# Design review: a nanobody against the antitoxin HigA

The target is the HigA family addiction module antitoxin from Enterobacteriaceae.

Target sequence: MTEVYTPPAHPGEALGYELFRRGLSQAEAARLLGISAGILGRIMRETAGIAPTVAHRLELAGVGKAAEWLAMQNAFDLWRASFLNYSDVQPFPPRDVPARDVDRSE

Starting nanobody, with residues numbered sequentially along the chain as in the target: QVQLQESGGGLVQAGGSLRLSCAASGSTGNIRVMGWYRQAPGKEREFVAAITGRGKKEYADSVKGRFTISRDNAKNTVYLQMNSLKPEDTAVYYCAVLDLTEDSTIYWGQGTQVTVSS

Co-folded model of the target and the binder:
């Protein structure tokens, strides 16, 4: 149902660019971020997503904004989810918007 | 390991053009980013342009609109088309790649001189 014409990139692509632009190896970047090289490596290889804690660490290290990192992750996750089976979903009935009826008459 | 072979540098007059090439060889299956840096005499090495495996291109502000980066994924080769060259573009240009092995590392070429005369 959602029309996704261009696949969103996994945040690992943007992270790879940030390391490249700054001349950082994975090991150096992991040390500066205070996370394991394994966690960083999985994000870079696009086999794990960016958790909110990593997004905050990137912002604190001067690399983008946490909200922007998470927005990339959300877009990627939504796109990936669009390939799953949702045939069990039924539409809600159309919304009726009754007159505002916050007053109760006895 | 990744080995980088640069070519295409030289002497050119202001307003002219050059095309740099850099071929990567060795264990190239995990190259994520390819690009170019440059270093003028007495200056720090600075970023020029990069291209990702998906083809996203980024440029330093000083070269936007004059330089174009491109990549041939089948040959693991990155190109830098440099147009409207200025004397300020004179530098040693280094090819660089970010490779995603277990320890992910940046590999550097030996550099190629570009000299722009006025």
């Amino acid at each position: 149902m959602t029309e996704v014409y261009t696949p969103p990139a996994h945040p690992g692509e943007a992270l790879g660019y940030e390391l490249f632009r700054r001349g950082l190896s994975q090991a150096e970047a992991a040390r500066l971020l205070g996370i394991s090289a394994g966690i960083l490596g999985r994000i870079m290889r696009e086999t794990a997503g960016i958790a909110p804690t990593v997004a905050h660490r990137l912002e604190l290290a001067g690399v983008g904004k946490a909200a922007e990192w998470l927005a990339m992750q959300n877009a990627f996750d939504l796109w990936r989810a669009s390939f799953l089976n949702y045939s069990d979903v039924q539409p809600f009935p159309p919304r009726d918007v009754p007159a505002r009826d916050v007053d109760r008459s006895e | 390991q990744v080995q980088l072979q640069e070519s295409g540098g030289g002497l050119v007059q202001a307003g002219g053009s050059l095309r740099l090439s850099c071929a990567a060889s060795g264990s190239t299956g995990n190259i994520r980013v390819m690009g170019w840096y440059r270093q003028a005499p007495g200056k720090e090495r600075e970023f020029v342009a990069a291209i990702t495996g998906r083809g996203k291109k980024e440029y330093a502000d000083s070269v936007k609109g004059r330089f174009t980066i491109s990549r041939d994924n089948a040959k693991n080769t990155v190109y830098l088309q440099m147009n409207s060259l200025k004397p300020e573009d004179t530098a040693v240009y280094y090819c660089a790649v970010l490779d995603l092995t277990e320890d992910s590392t940046i590999y550097w070429g030996q550099g190629t001189q570009v000299t722009v005369s006025s």

Every structure and every outcome below was computed, the outcomes from interface scores, and none was measured by experiment.

## 1. L98V

The edit shortens a leucine in CDR3 of the binder to valine. It is far inferior to the starting design by the score, so the starting design remains the running best.

In the starting design, Leu98 lies against Gly16 and Phe20 of the target, both on a helix. With Val98 the model gives no reliable placement of the binder, so there are no new contacts to compare. Valine is just as nonpolar but smaller, and a likely reason for the loss is that it fills the space beside Gly16 and Phe20 less well.

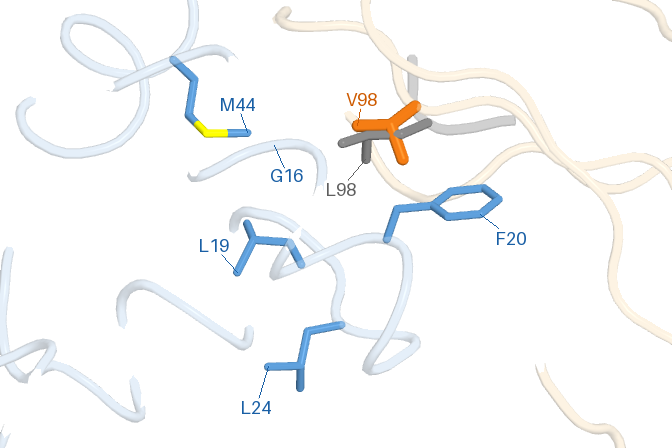
Close-up of L98V, with the old side chain in gray, the new one in orange and target residues Gly16, Leu19, Phe20, Leu24 and Met44 in blue. Only one of the repeated predictions is pictured each time, with dashes for its possible hydrogen bonds; the text counts only contacts that most of the models share.

## 2. G35P and R54H

One edit puts proline in place of Gly35, at the end of CDR1, and the other puts histidine in place of Arg54 in CDR2. By the score the pair is far inferior to the running best, which stays unchanged.

Before the edits, the binder's Gly35 makes only slight contact with target Phe20. Arg54 does more, lying against target Glu13 and forming a salt bridge with target Glu46. The predicted pose of the double variant is not dependable, so what Pro35 and His54 would touch is unknown. Histidine carries less positive charge than arginine at neutral pH, which may weaken the attraction to the two glutamates, but proline could equally be at fault. The trial can't separate them.

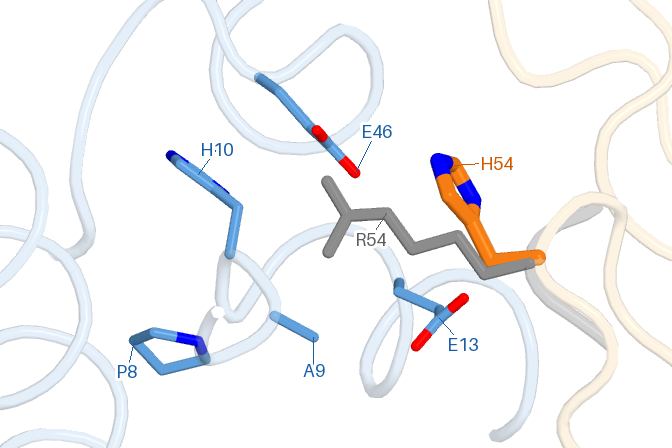
Close-up of R54H, the variant laid onto the earlier design's pose, with target residues Pro8, Ala9, His10, Glu13 and Glu46.

## 3. V33M and E58V

Here Val33 in CDR1 becomes methionine and Glu58 in CDR2 becomes valine. The combination is inferior by the score, and neither edit is kept.

Val33 of the binder sits against target Gly16 and Phe20, while Glu58 rests on target Tyr17. Once both are changed, the model no longer settles on a trustworthy pose. Methionine is longer than valine and may not fit the space over Gly16, though this remains a guess because the valine at 58 arrives at the same time.

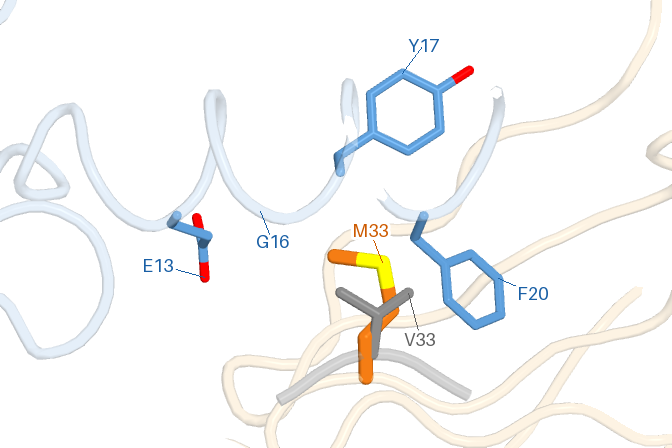
Close-up of V33M, with target residues Glu13, Gly16, Tyr17 and Phe20.

## 4. G35Y

This single edit gives position 35, at the end of CDR1, a large aromatic side chain. The result is far inferior by the score, and the starting design is still the running best.

Gly35 of the binder has no side chain and only just reaches target Phe20. With Tyr35 in its place, no credible pose is predicted. The probable reason is size: a tyrosine needs room that a glycine never occupied. Because nothing else changes, the loss belongs to this edit.

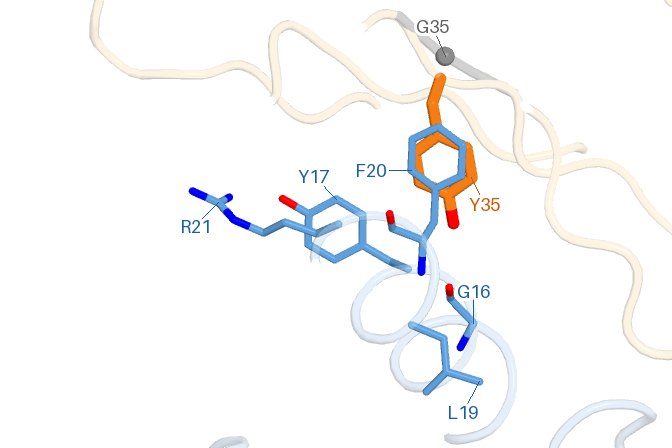
Close-up of G35Y, the variant laid onto the earlier design's pose, with target residues Gly16, Tyr17, Leu19, Phe20 and Arg21.

## 5. E58F

At position 58 in CDR2, the acidic glutamate gives way to phenylalanine. By the score this variant is superior, and it becomes the running best, so Phe58 is carried forward.

Both side chains lie against the same target residue, Tyr17 on the helix, so the difference is one of chemistry and not of location. Phenylalanine offers an aromatic, uncharged face to the tyrosine ring, which probably suits it better than a carboxylate does. The gain comes even though Ser104 in the binder's CDR3 loses its hydrogen bonds to target Gln26, one of them between the two backbones.

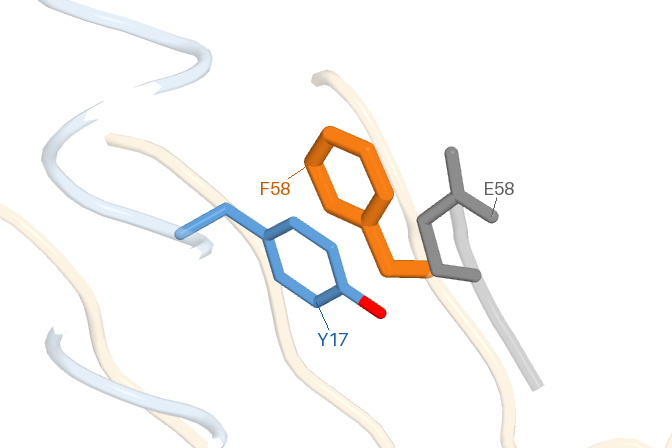
Close-up of E58F, with target residue Tyr17.

## 6. F58E and T105R

The first edit restores glutamate at position 58, and the second puts arginine in place of Thr105 in CDR3. Together they are inferior to the running best by the score, and Phe58 and Thr105 stay.

Glu58 still lies against target Tyr17, as Phe58 did. Thr105 has only a marginal contact with target Ser25, and Arg105 finds no lasting partner at all. Nearby, the binder's Arg54 gives up its salt bridge with target Glu46 and turns to Pro7, Ala9 and Glu13. Tyr37 loses a hydrogen bond to the backbone of target Gly23, and Ile106 loses its contact with Leu24. The return of a charge beside Tyr17 is the likelier cause, since trial 5 tested the same exchange alone in the other direction.

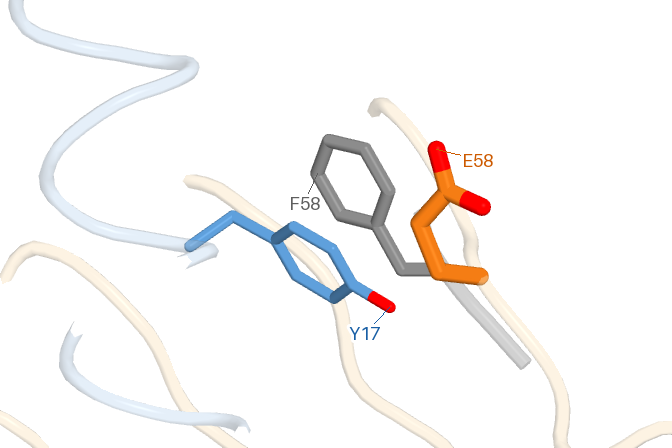
Close-up of F58E, with target residue Tyr17.

## 7. T52V

Threonine 52, in CDR2, is replaced by valine, which has a similar size but no hydroxyl. The score puts the variant level with the running best, and the edit is not adopted.

Thr52 of the binder both touches target Glu13 and hydrogen-bonds to it. Val52 can't make that bond through its side chain, but it keeps the contact with Glu13 and adds one with Tyr17. Arg54 of the binder also moves, trading its salt bridge with target Glu46 for hydrogen bonds to the backbone of Pro7 and Pro8 and a contact with Ala9. The gains and losses plausibly cancel out.

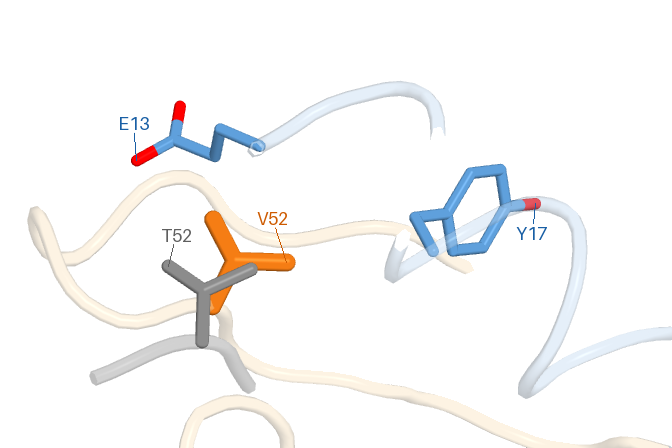
Close-up of T52V, with target residues Glu13 and Tyr17.

## 8. V33L and G35F

Two CDR1 positions grow at once, Val33 to leucine and Gly35 to phenylalanine. This pair is far inferior by the score, and the running best keeps its valine and glycine.

Val33 touches Gly16 and Phe20 of the target, and Gly35 sits close to Phe20 with little contact. The model cannot place the double variant with any assurance. Added bulk at position 35 is a reasonable suspect, given the isolated failure of tyrosine there, but the share due to Leu33 is unknown.

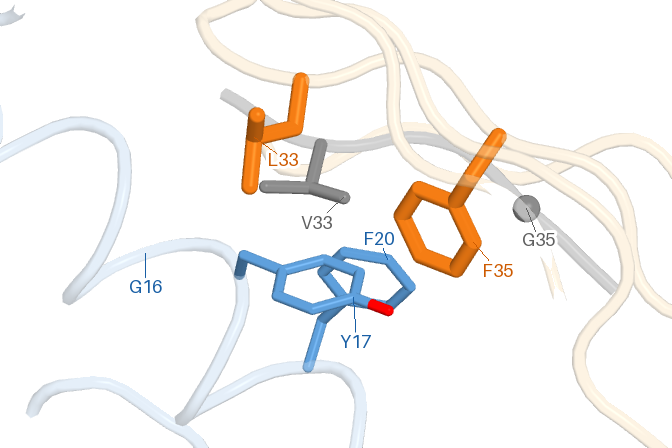
Close-up of V33L and G35F, with target residues Gly16, Tyr17 and Phe20.

## 9. R32P and L98N

Proline replaces Arg32 in CDR1, while asparagine replaces Leu98 in CDR3. The outcome is far inferior by the score, and both original residues remain.

In the running best, the Arg32 side chain hydrogen-bonds to the backbone of target Met44, and Leu98 lies against Gly16 and Met44. Pro32 holds no stable contact with the target. Asn98 only grazes Leu19 and Leu24. A polar asparagine is probably a poor match for these nonpolar neighbors, although the lost arginine bond may matter as well.

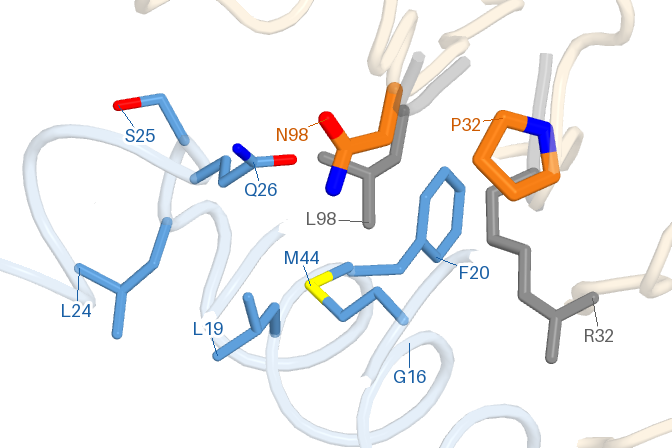
Close-up of L98N and R32P, with target residues Gly16, Leu19, Phe20, Leu24, Ser25, Gln26 and Met44.

## 10. N30S and F58E

Asn30 in CDR1 changes to serine, and Phe58 in CDR2 changes to glutamate. By the score the variant is inferior, so the running best is untouched.

Neither Asn30 nor Ser30 has a steady contact with the target. Glu58 takes up the same place against target Tyr17 that Phe58 held. Elsewhere the binder even gains polar contacts: Arg54 forms a salt bridge and a backbone hydrogen bond with target Glu13, and Ser104 hydrogen-bonds to Gln26. These do not make up the difference, which again probably reflects a charged group replacing an aromatic one beside Tyr17.

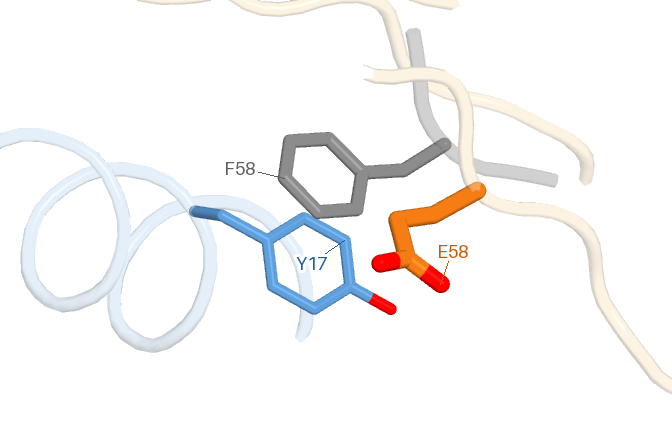
Close-up of F58E, with target residue Tyr17.

## 11. R54T and F58V

Both edits fall in CDR2: Arg54 becomes threonine and Phe58 becomes valine. The pair is far inferior by the score and is dropped.

Arg54 of the binder holds a salt bridge with target Glu46, and Phe58 covers target Tyr17. With both gone, the predicted pose can't be relied on, and no replacement contacts can be read from it. Valine has no aromatic ring to set against Tyr17, which may be part of the problem. How much comes from Thr54 is unclear.

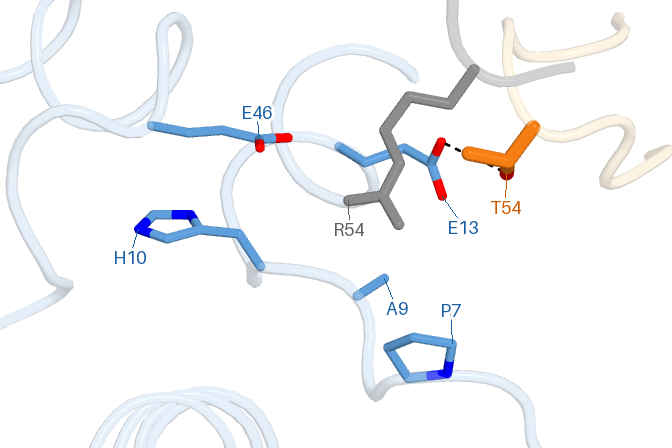
Close-up of R54T, with target residues Pro7, Ala9, His10, Glu13 and Glu46.

## 12. R54G and E102L

Glycine takes the place of Arg54 in CDR2, and leucine the place of Glu102 in CDR3. Measured by the score, this is far inferior to the running best, which continues unchanged.

The salt bridge from Arg54 to target Glu46 disappears. Gly54 does make a hydrogen bond to target Glu13 through its backbone, but it has no side chain with which to add anything more. Glu102 has a faint contact with target Gln26, and Leu102 has no lasting one. The missing side chain at 54 may explain the loss, but the edit at 102 prevents a firm assignment.

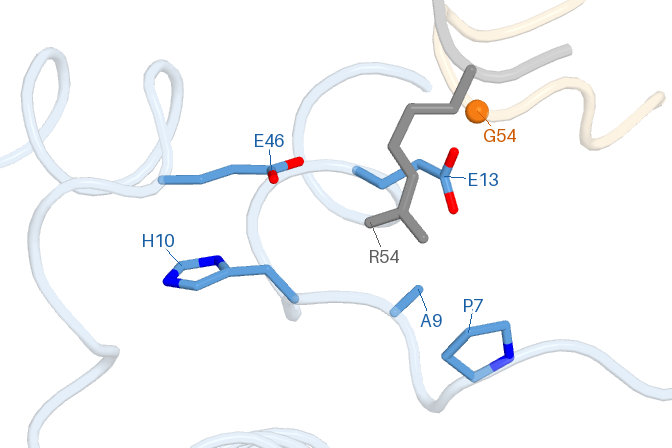
Close-up of R54G, with target residues Pro7, Ala9, His10, Glu13 and Glu46.

## 13. L98I and E102G

In CDR3, Leu98 becomes isoleucine and Glu102 becomes glycine. The variant is far inferior by the score, and Leu98 and Glu102 are retained.

Leu98 of the binder rests on target Gly16 and Met44, and Glu102 lies at the margin near Gln26. The double variant has no pose worth interpreting. Isoleucine has the same size and polarity as leucine but a different shape, so shape may be what counts at position 98. The glycine at 102 could also contribute.

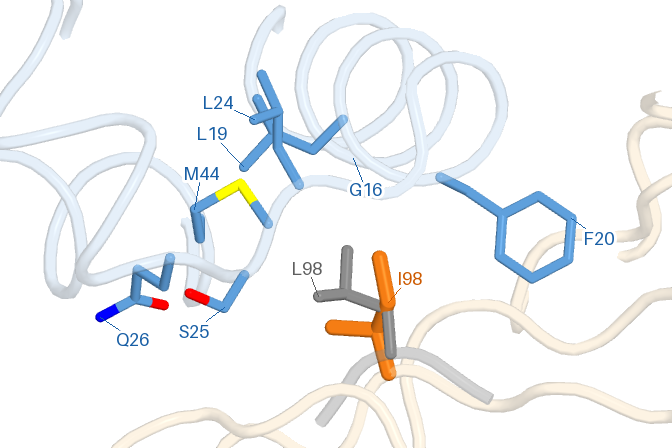
Close-up of L98I, with target residues Gly16, Leu19, Phe20, Leu24, Ser25, Gln26 and Met44.

## 14. F58L and L100P

Leucine replaces Phe58 in CDR2, and proline replaces Leu100 in CDR3. The combination is inferior by the score, and the running best stands.

Leu58 still reaches target Tyr17 and adds Arg21. Pro100 keeps everything Leu100 had, namely its contacts with Met44 and Arg45 and a backbone hydrogen bond to Arg45. Around them, the binder's Phe47 loses Tyr17 and Ile106 loses Leu24, while Thr52 gains Tyr17 and Arg54 gains a salt bridge with Glu13. Leucine is nonpolar but not aromatic, which may make it a weaker partner for Tyr17, yet the contacts alone don't settle the matter.

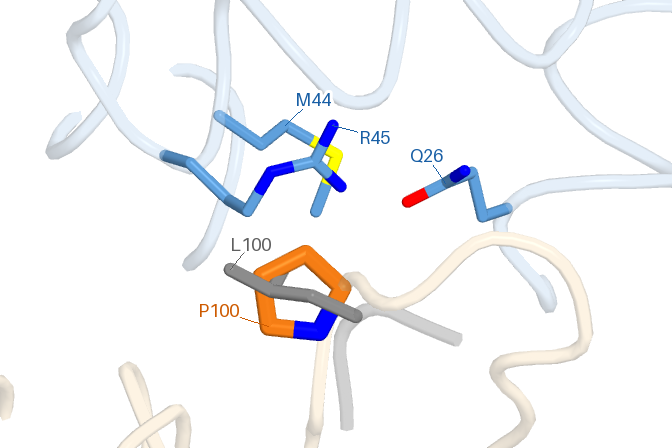
Close-up of L100P, with target residues Gln26, Met44 and Arg45.

## 15. R54S and S104G

Arg54 in CDR2 is cut down to serine, and Ser104 in CDR3 to glycine. This pair is superior by the score, and both edits pass into the new running best beside Phe58.

The binder gives up the salt bridge between Arg54 and target Glu46. In return, Ser54 hydrogen-bonds to target Glu13 through both its backbone and its side chain. At 104, serine had only weak contact with Ser25 and Gln26, whereas Gly104 pairs backbone to backbone with Gln26. A small polar side chain next to an acidic residue is a sensible source of the gain, but the two edits were not tested apart.

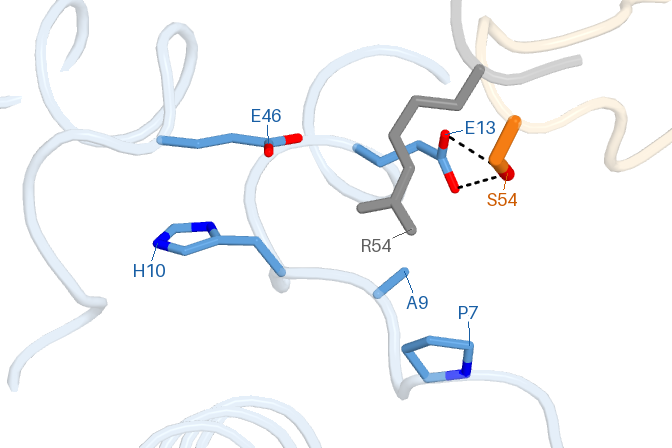
Close-up of R54S, with target residues Pro7, Ala9, His10, Glu13 and Glu46.

## 16. R32Y and L98F

Two aromatic residues come in, tyrosine for Arg32 in CDR1 and phenylalanine for Leu98 in CDR3. They leave the design far inferior by the score, and neither is kept.

On contacts alone this is surprising. Arg32 had little hold on target Met44 and Arg45, while Tyr32 hydrogen-bonds to the backbone of Gly12, Glu13 and Met44 and lies against Gly16 and Met44. Phe98 keeps Gly16 and adds Leu19 and Met44. The only recorded loss is the contact between the binder's Val33 and Gly16. The contacts don't account for so large a drop; crowding by the bigger side chains is one possibility.

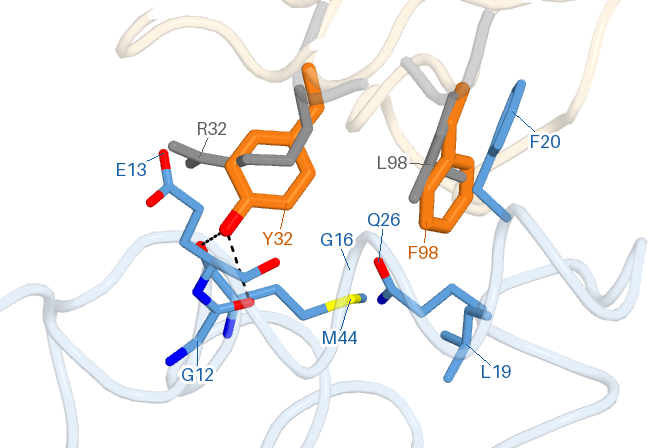
Close-up of L98F and R32Y, with target residues Gly12, Glu13, Gly16, Leu19, Phe20, Gln26 and Met44.

## 17. R32I and T52V

Isoleucine replaces Arg32 in CDR1, and valine replaces Thr52 in CDR2. The score rates the pair superior, and both join Phe58, Ser54 and Gly104 in the running best.

Arg32 had only a loose contact with target Met44 and Arg45, but Ile32 lies firmly against Met44. Val52 keeps its contact with target Glu13 and loses the hydrogen bond that Thr52 made. Matching nonpolar isoleucine to nonpolar methionine is a plausible reason for the gain. T52V alone made no difference in an earlier background, but that doesn't prove it is neutral here.

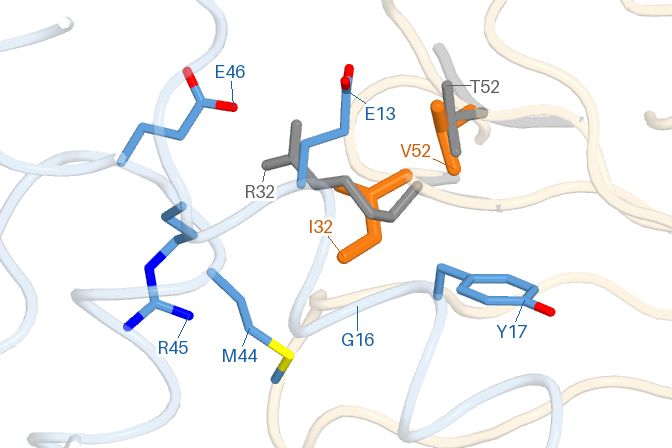
Close-up of T52V and R32I, with target residues Glu13, Gly16, Tyr17, Met44, Arg45 and Glu46.

## 18. G29F and F58E

Phenylalanine is placed at Gly29 in CDR1, and glutamate at Phe58 in CDR2. The variant is inferior by the score, and the running best holds.

Position 29 has no steady contact with the target either before or after the edit. Glu58 stays against target Tyr17, and the binder's Tyr37 loses its hydrogen bond to the backbone of Gly23. As before, a carboxylate is probably a worse partner for Tyr17 than an aromatic ring, though an indirect effect of Phe29 can't be excluded.

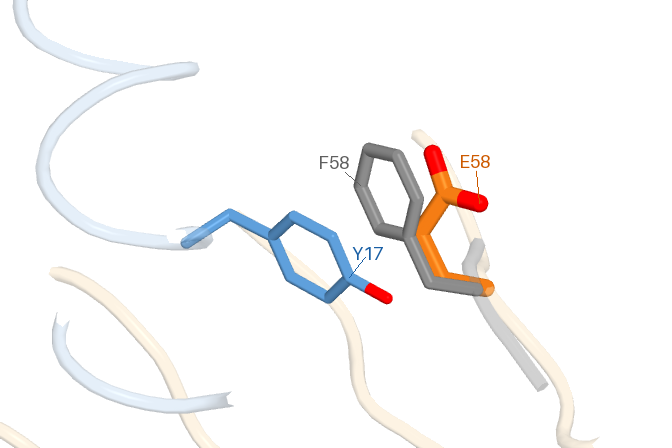
Close-up of F58E, with target residue Tyr17.

## 19. V97H and G104A

Both edits are in CDR3, histidine for Val97 and alanine for Gly104. By the score they are inferior together, and the running best keeps Val97 and Gly104.

His97 has the same slight contact with target Phe20 that Val97 had. Ala104 exchanges the backbone-to-backbone bond with target Gln26 for a hydrogen bond from its own backbone and a side-chain contact with the same residue. The binder's Glu102 also gains a backbone hydrogen bond to Arg45. Nothing in these contacts clearly explains the loss, and the trial can't say which edit causes it.

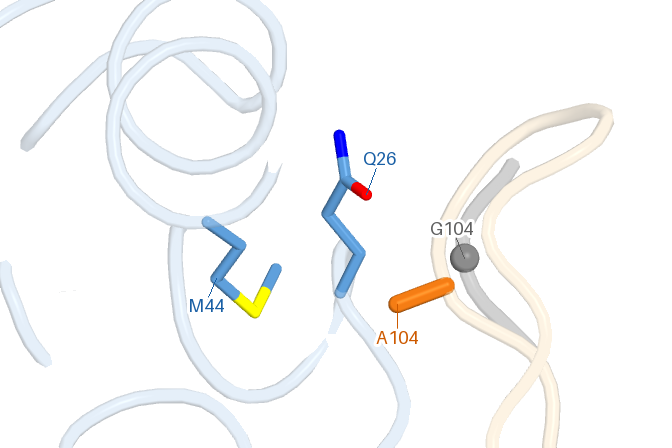
Close-up of G104A, with target residues Gln26 and Met44.

## The overall best design

The best design is the one reached in trial 17. It carries R32I, T52V, R54S, E58F and S104G, and is far superior to the starting design by the score.

Final sequence: QVQLQESGGGLVQAGGSLRLSCAASGSTGNIIVMGWYRQAPGKEREFVAAIVGSGKKFYADSVKGRFTISRDNAKNTVYLQMNSLKPEDTAVYYCAVLDLTEDGTIYWGQGTQVTVSS

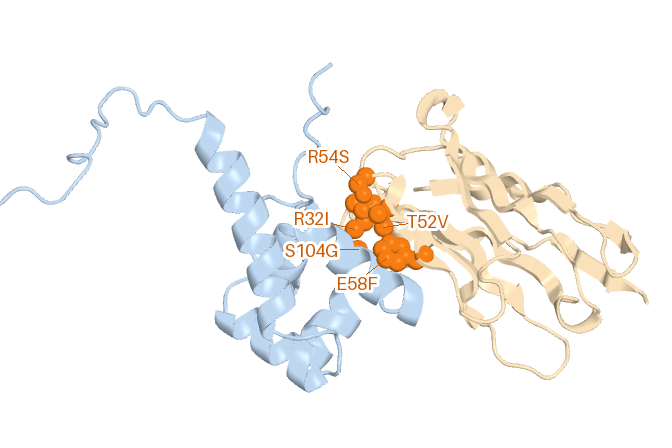
The whole final complex, with the target in pale blue, the binder in pale orange and the side chains that differ from the start as orange spheres.

## What this target wants from a binder

The predictions favor a largely nonpolar surface over the target helix that holds Gly16, Tyr17 and Phe20, with small polar groups at its edge. In the final model, Val33, Tyr37, Phe47, Ala50 and Ala96 of the binder all meet Phe20. Of these only Val33 was varied, and methionine and leucine there lost in company with other edits.

Position 98 favors leucine. Valine failed alone, and isoleucine, asparagine and phenylalanine failed in pairs. Position 35 favors glycine: tyrosine failed alone, and proline and phenylalanine failed in pairs. Bulk is best avoided there.

Position 58, facing Tyr17, favors phenylalanine. Its advantage over glutamate was isolated, and glutamate lost in all three later pairs that brought it back. Valine and leucine also lost, but never by themselves.

Near Glu13, the predictions favor serine at 54, with the caution that it won together with glycine at 104. Histidine, threonine and glycine at 54 all sat in losing pairs. Glycine at 104 pairs with the backbone of Gln26, and alanine there lost alongside another edit.

Facing Met44, isoleucine at 32 is favored, together with valine at 52. Proline and tyrosine at 32 were tried only beside changes to Leu98, so they remain poorly judged. Leu100 also covers Met44 and Arg45, and there is no clear case for changing it.

Finally, more contacts did not always mean a better predicted interface, as trial 16 shows. Fit and matching chemistry deserve more weight than the number of residues touched.